Interviewer: The target is Archease from Phaeodactylibacter sp.: MYTIEHLSHTADIRLHLRADSREELFQAGFEAMNQIIRPGACQKPCPCVINQSIELNSVDNTTLLIDFLSDVLTLAHEHKAVFCELIFQEMGSNHLRASIGGRPANGFEEDIKAVTYHEADVQQNADGHWETLLIFDI

The starting nanobody, numbered sequentially along its chain, is: QLQLVESGGGLVQAGGSLRLSCTASGSTWGMGWFRQGPGKEREFVAVITTDDGETYYVDSVKGRFTISRDNAKNTLYLQMNSLKSEDTAVYYCAAIRYPPNPWYQYWGKGTRVTVSS

Designer: All structures and binding effects here are computed predictions, so experiments might show something different.

Interviewer: How does G30->D in the nanobody look for binding?

Designer: Poor; predicted binding deteriorates. G30 only grazes target V49, and the variant has no reliable pose. A charge may be unwelcome beside that nonpolar residue.

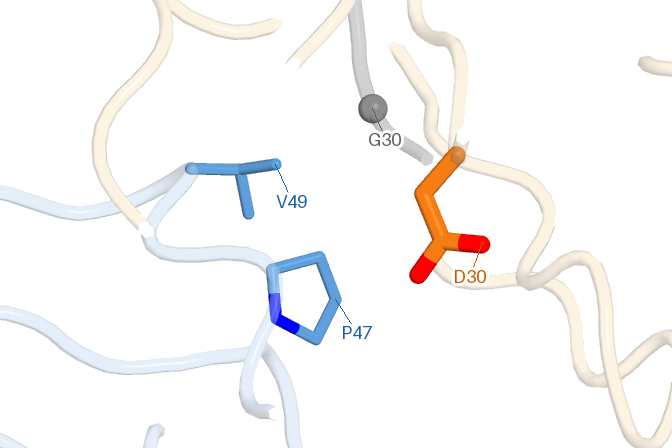
G30->D near target P47 and V49, with the old residue gray, the new one orange and target residues blue. Only one of the repeated predictions is pictured each time, with dashes for its possible hydrogen bonds; the discussion ignores those that don't recur across predictions.

Interviewer: True or false: P99->S changes binding very little compared with the template, our best design so far.

Designer: False; modelled binding worsens. P99 has no lasting target contact, and the variant's placement is uncertain, so contacts don't explain this. Proline's rigid ring may help shape the binder's loop.

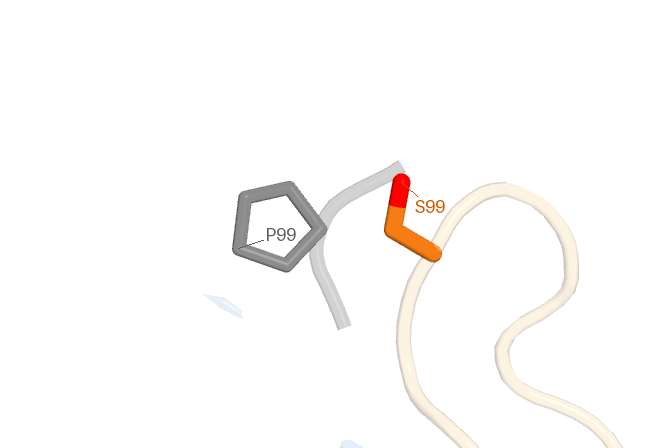
P99->S, with no target residue close enough to draw.

Interviewer: Does E54->R make this a weaker binder?

Designer: Yes, it is predicted to be weaker. E54 rests against target P104, while the arginine variant finds no dependable pose. Reversing the charge near target R103 might cause repulsion.

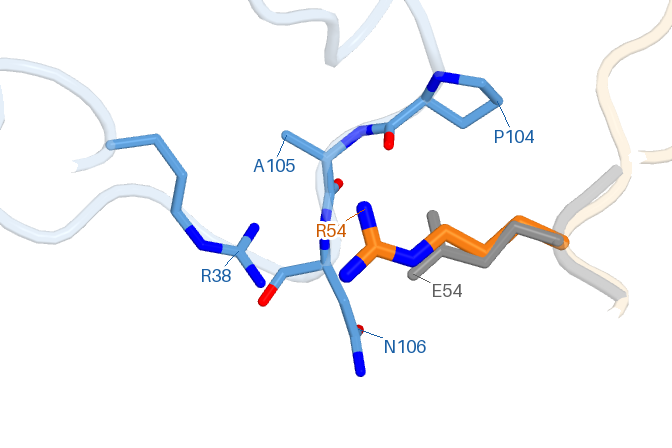
E54->R laid onto the template's pose, with target R38, P104, A105 and N106.

Interviewer: Does the Y104->F variant hold the target more tightly?

Designer: The predictions say yes, and it becomes the template. Removing the hydroxyl sacrifices a hydrogen bond to the backbone of target V49, but the ring still lies against that valine, and binder T49 gains contact with target P47. A wholly nonpolar side chain seems to suit this patch better.

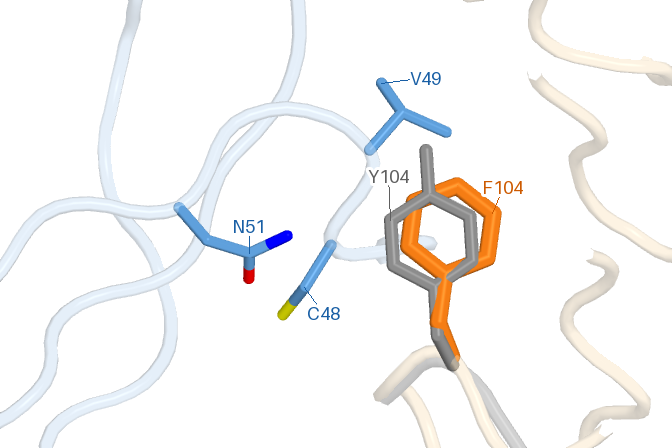
Y104->F beside target C48, V49 and N51.

Interviewer: How does W103->L look?

Designer: Very poor; computed binding falls sharply. W103 spreads across target C48, N51, E85, I87, S99, I100 and G101, mostly strand residues. With leucine, no convincing pose emerges, probably because it cannot cover the surface that tryptophan's broad, flat rings do.

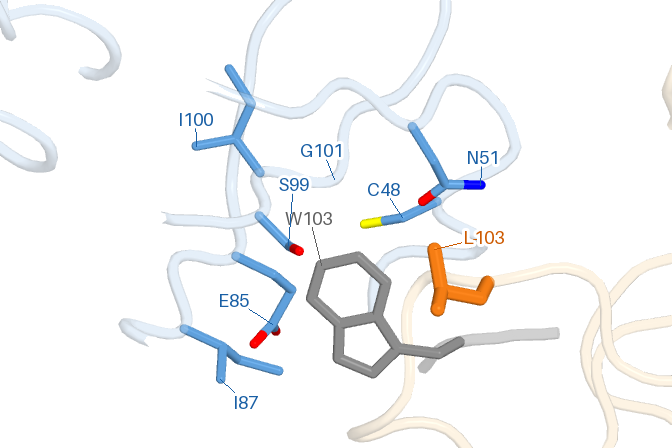
W103->L among target C48, N51, E85, I87, S99, I100 and G101.

Interviewer: True or false: V47->K makes little difference.

Designer: False; predicted binding deteriorates greatly. Binder V47 meets target V49, a hydrophobic pairing, and the lysine variant cannot be placed reliably. Burying a charge there would likely be costly.

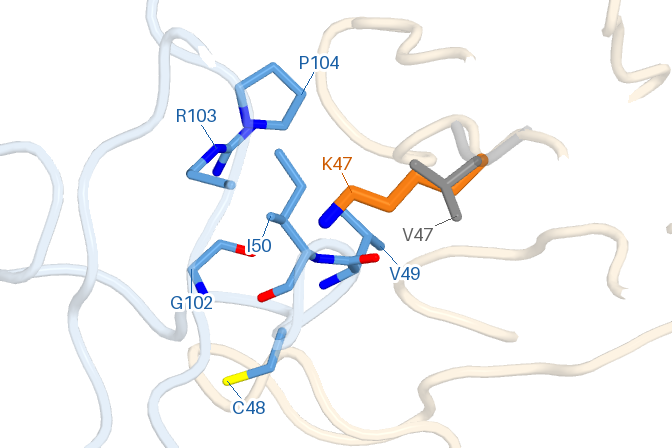
V47->K laid onto the template's pose, near target V49, I50, R103 and P104.

Interviewer: Does D52->S weaken binding?

Designer: No, modelled binding is about the same, and the template keeps aspartate. D52 forms a salt bridge with target R103 in the starting design, but in this template neither it nor serine engages the target consistently.

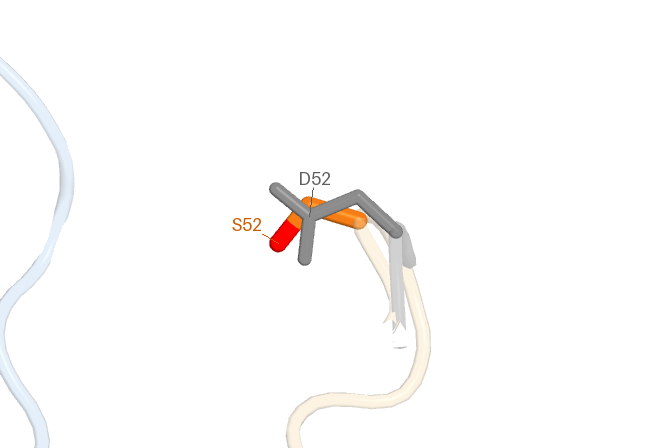
D52->S, with the template laid onto the variant's pose and no target residue near enough to draw.

Interviewer: Does E54->D tighten the hold?

Designer: Seemingly not; the predicted grip loosens greatly. Aspartate keeps the charge but is one carbon shorter. E54 has no persistent contact in this template and the variant's pose is unresolved, so the contacts offer no explanation.

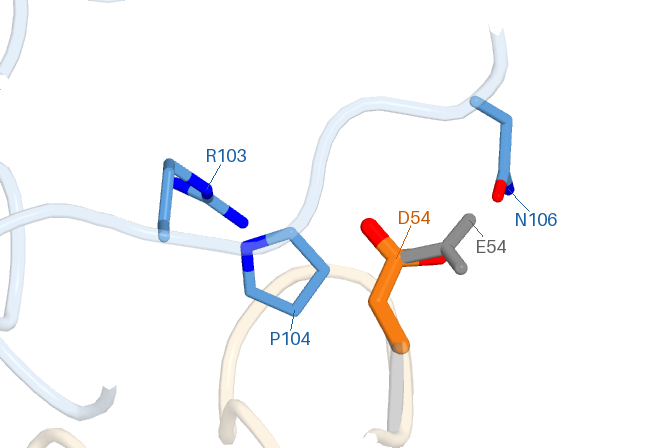
E54->D laid onto the template's pose, with target R103, P104 and N106.

Interviewer: How about E54->Y?

Designer: Very poor; expected binding drops steeply. An aromatic ring replaces an acid that has no regular target partner, and no trustworthy pose results. Again the cause is unclear.

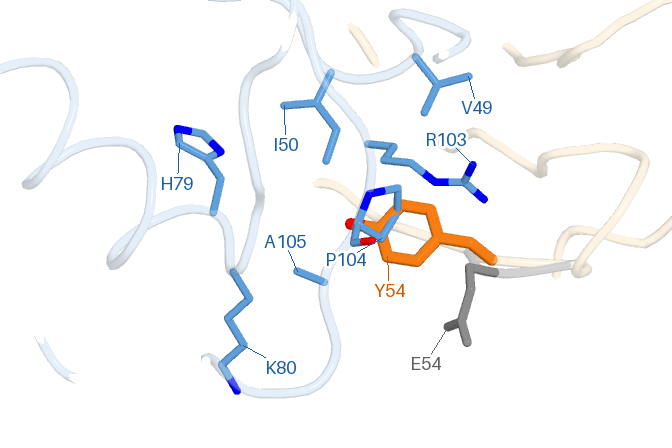
E54->Y laid onto the template's pose, near target V49, I50, H79, K80, R103 and P104.

Interviewer: True or false: G30->A hardly alters binding.

Designer: False; predicted binding improves, and A30 joins F104 in the template. Glycine has no stable contact here, whereas alanine brushes target P47. Binder F104 also reaches P47, though W103 loses target S99. The methyl group may fill a small gap or steady the backbone, without aspartate's charge.

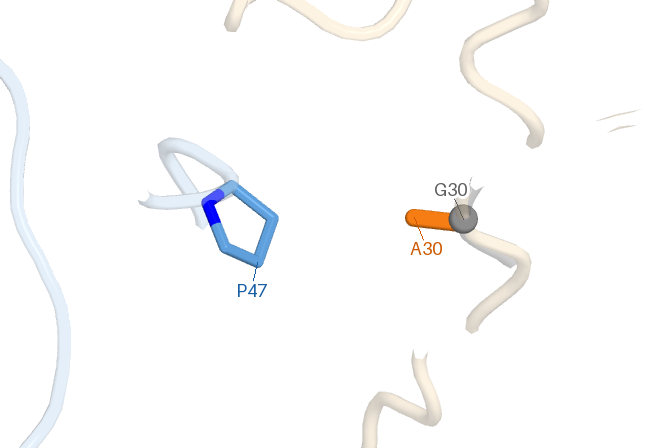
G30->A beside target P47, with the earlier binder laid onto the variant's pose.

Interviewer: Does W29->I make a weaker binder?

Designer: Yes, far weaker in the predictions. W29 lies along the target loop at P45, C46 and P47, while the isoleucine variant has no clear placement. Aromatic faces stack well against proline rings, which a smaller branched side chain probably cannot reproduce.

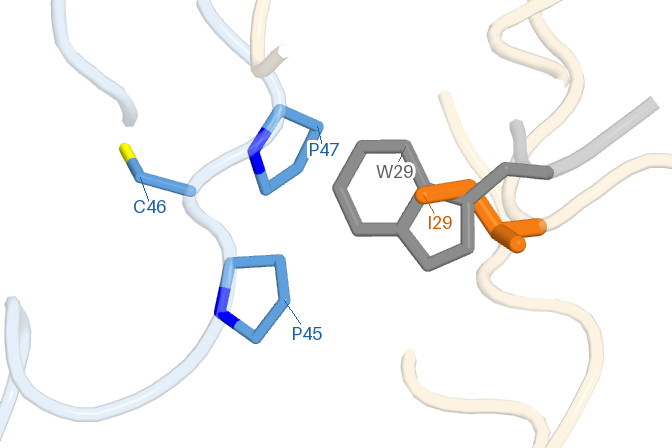
W29->I beside target P45, C46 and P47.

Interviewer: Does the E54->W variant hold on more tightly?

Designer: Apparently not; its modelled grip is much looser. In the current template, E54 forms a salt bridge with target K44. Tryptophan trades that for contact with target C46. Binder Y56 also loses its hydrogen bond and packing with target R103, and binder D59 its salt bridge with target K80. The added bulk seems a poor exchange for those polar links.

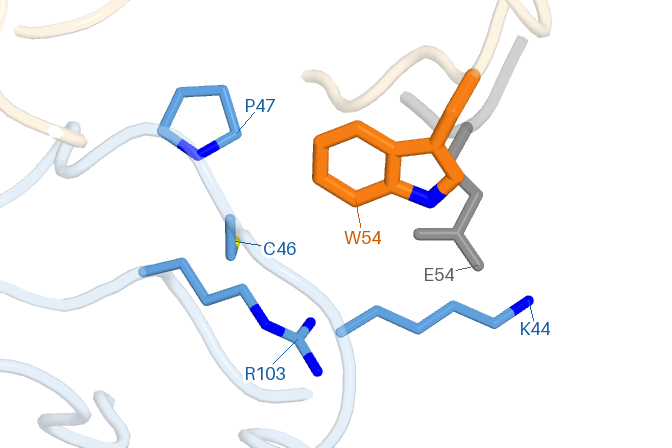
E54->W with target K44, C46, P47 and R103.

Interviewer: How does going back with F104->Y look?

Designer: Very poor; computed binding declines markedly. F104 sits against target P47, C48 and V49, but tyrosine only skims the latter two. Binder F34, D59 and P99 lose their respective contacts with target V49, K80 and P45, suggesting that the hydroxyl disturbs how the binder sits.

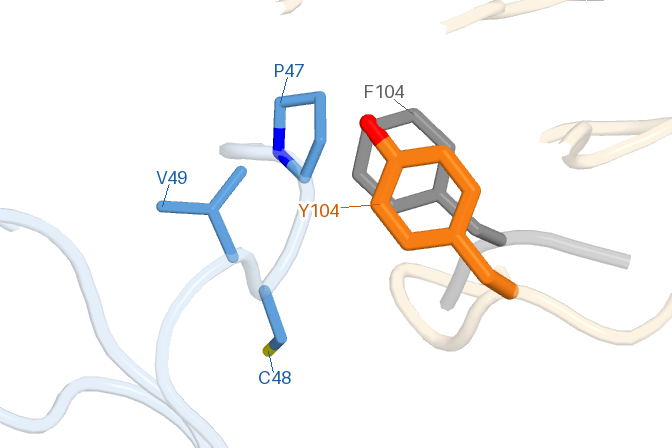
F104->Y beside target P47, C48 and V49.

Interviewer: True or false: E54->Y matters little on this newer template.

Designer: False; predicted binding is again much worse. The salt bridge to target K44 gives way to a glancing contact with target R103. Binder F34, F44 and D59 also lose target V49, P104 and K80, respectively, so the effect appears to spread across the interface.

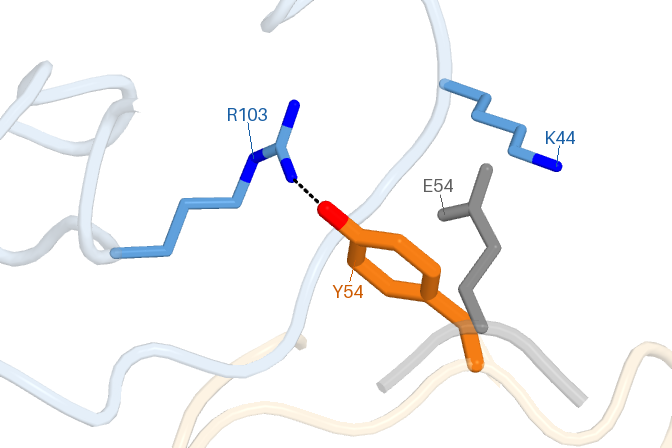
E54->Y with target K44 and R103.

Interviewer: Does W103->M weaken the binder?

Designer: Yes, it is expected to bind more weakly. Tryptophan touches target C48, N51, E85, I87 and G101, while methionine keeps only C48, and binder T49 loses target P47. As with leucine, hydrophobicity alone seems insufficient.

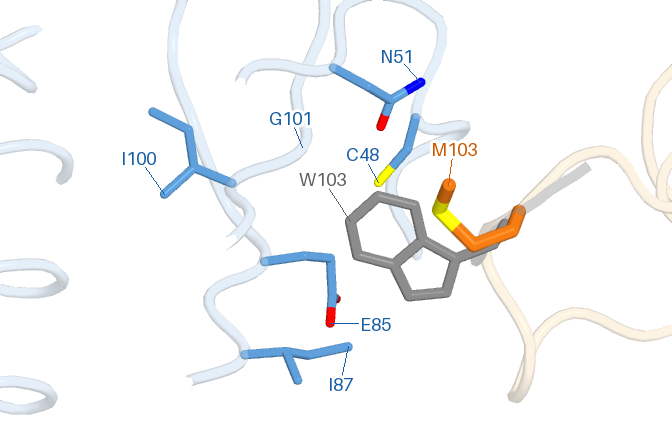
W103->M among target C48, N51, E85, I87, I100 and G101.

Interviewer: Does F104->E give a tighter hold?

Designer: Seemingly not; the computed hold is far looser. The ring against target P47, C48 and V49 is gone, and the variant's position is uncertain. A carboxylate probably pays heavily for shedding water against this nonpolar stretch.

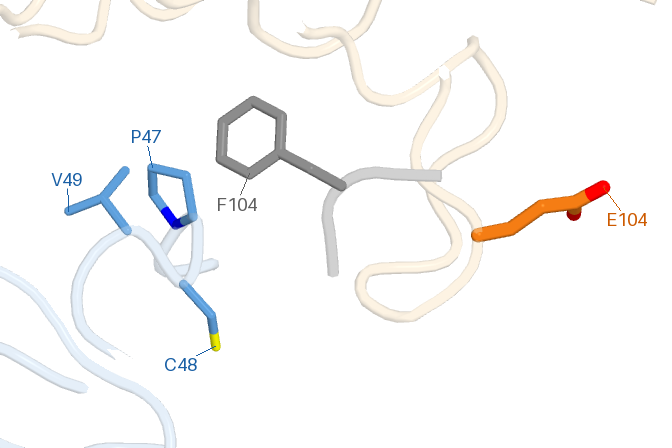
F104->E laid onto the template's pose, with target P47, C48 and V49.

Interviewer: How does F104->V look?

Designer: Very promising: predicted binding improves greatly, and this becomes the template. Valine keeps only target V49, giving up P47 and C48. Elsewhere, binder Y56, Y98 and W103 gain target P47, P45 and S99, respectively, while binder P99 loses P45. A compact nonpolar residue may let the surrounding interface settle better.

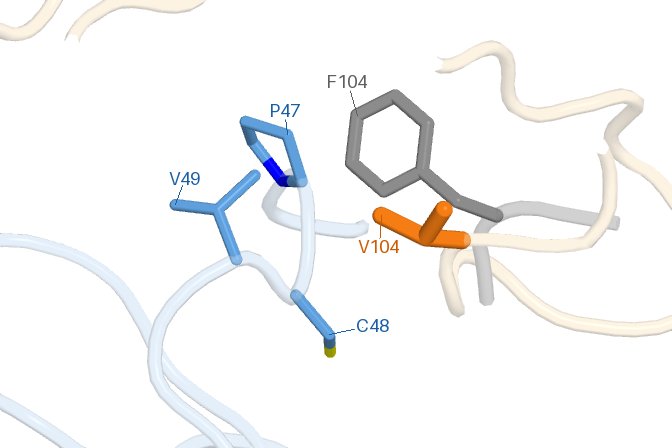
F104->V beside target P47, C48 and V49.

Interviewer: True or false: Y56->V leaves binding much as it is.

Designer: False; modelled binding weakens. Y56 contacts target P47, R103 and P104 and hydrogen-bonds to R103. Valine retains only P104, and binder D59 loses its salt bridge with target K80. Tyrosine's reach and hydrogen bonding both plausibly matter.

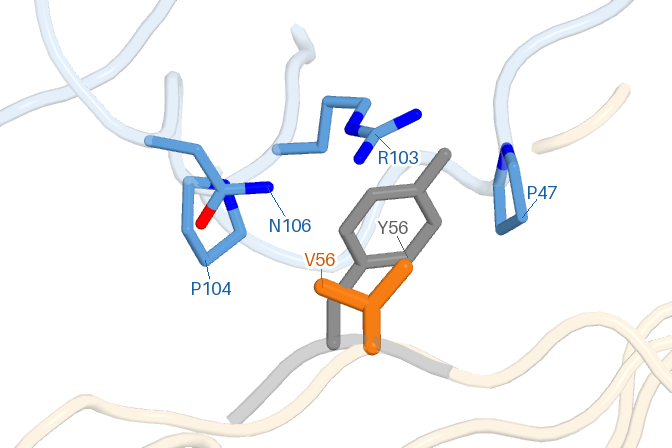
Y56->V with target P47, R103, P104 and N106.

Interviewer: Which design comes out best overall?

Designer: The one carrying G30->A and Y104->V, the latter by way of phenylalanine. It has a confidently modelled interface and is predicted to bind far better than the start: QLQLVESGGGLVQAGGSLRLSCTASGSTWAMGWFRQGPGKEREFVAVITTDDGETYYVDSVKGRFTISRDNAKNTLYLQMNSLKSEDTAVYYCAAIRYPPNPWVQYWGKGTRVTVSS

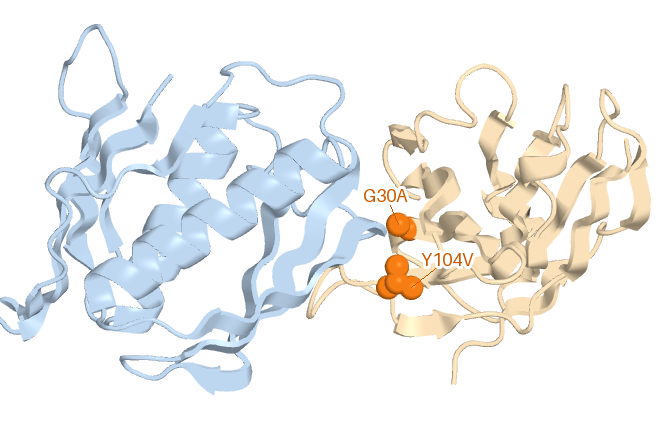
The whole final complex, with the target pale blue, the binder pale orange and side chains that differ from the start as orange spheres.

Interviewer: What does this target want from a binder?

Designer: The predictions favor large aromatics at three binder positions: W103 across the target's strands, W29 along its P45 to P47 loop, and Y56 against its R103 and P104. Target V49 is best surrounded by nonpolar side chains, here binder F34, F44, V47 and V104. Compact valine does best of those tried at 104, and alanine at 30.

Polar links complete the modelled interface. Binder P102 makes a backbone hydrogen bond with target C48, binder D52 and D59 form salt bridges with target K44 and K80, and binder K62 hydrogen-bonds to target N106. Serine is tolerated at 52 on an earlier template, so that acid may be dispensable. The predictions also favor keeping binder E54 and P99, although neither has a steady contact in the final complex. They disfavor charges at 30, 47 and 104, tyrosine at 104, and smaller, nonaromatic replacements for W29, Y56 or W103.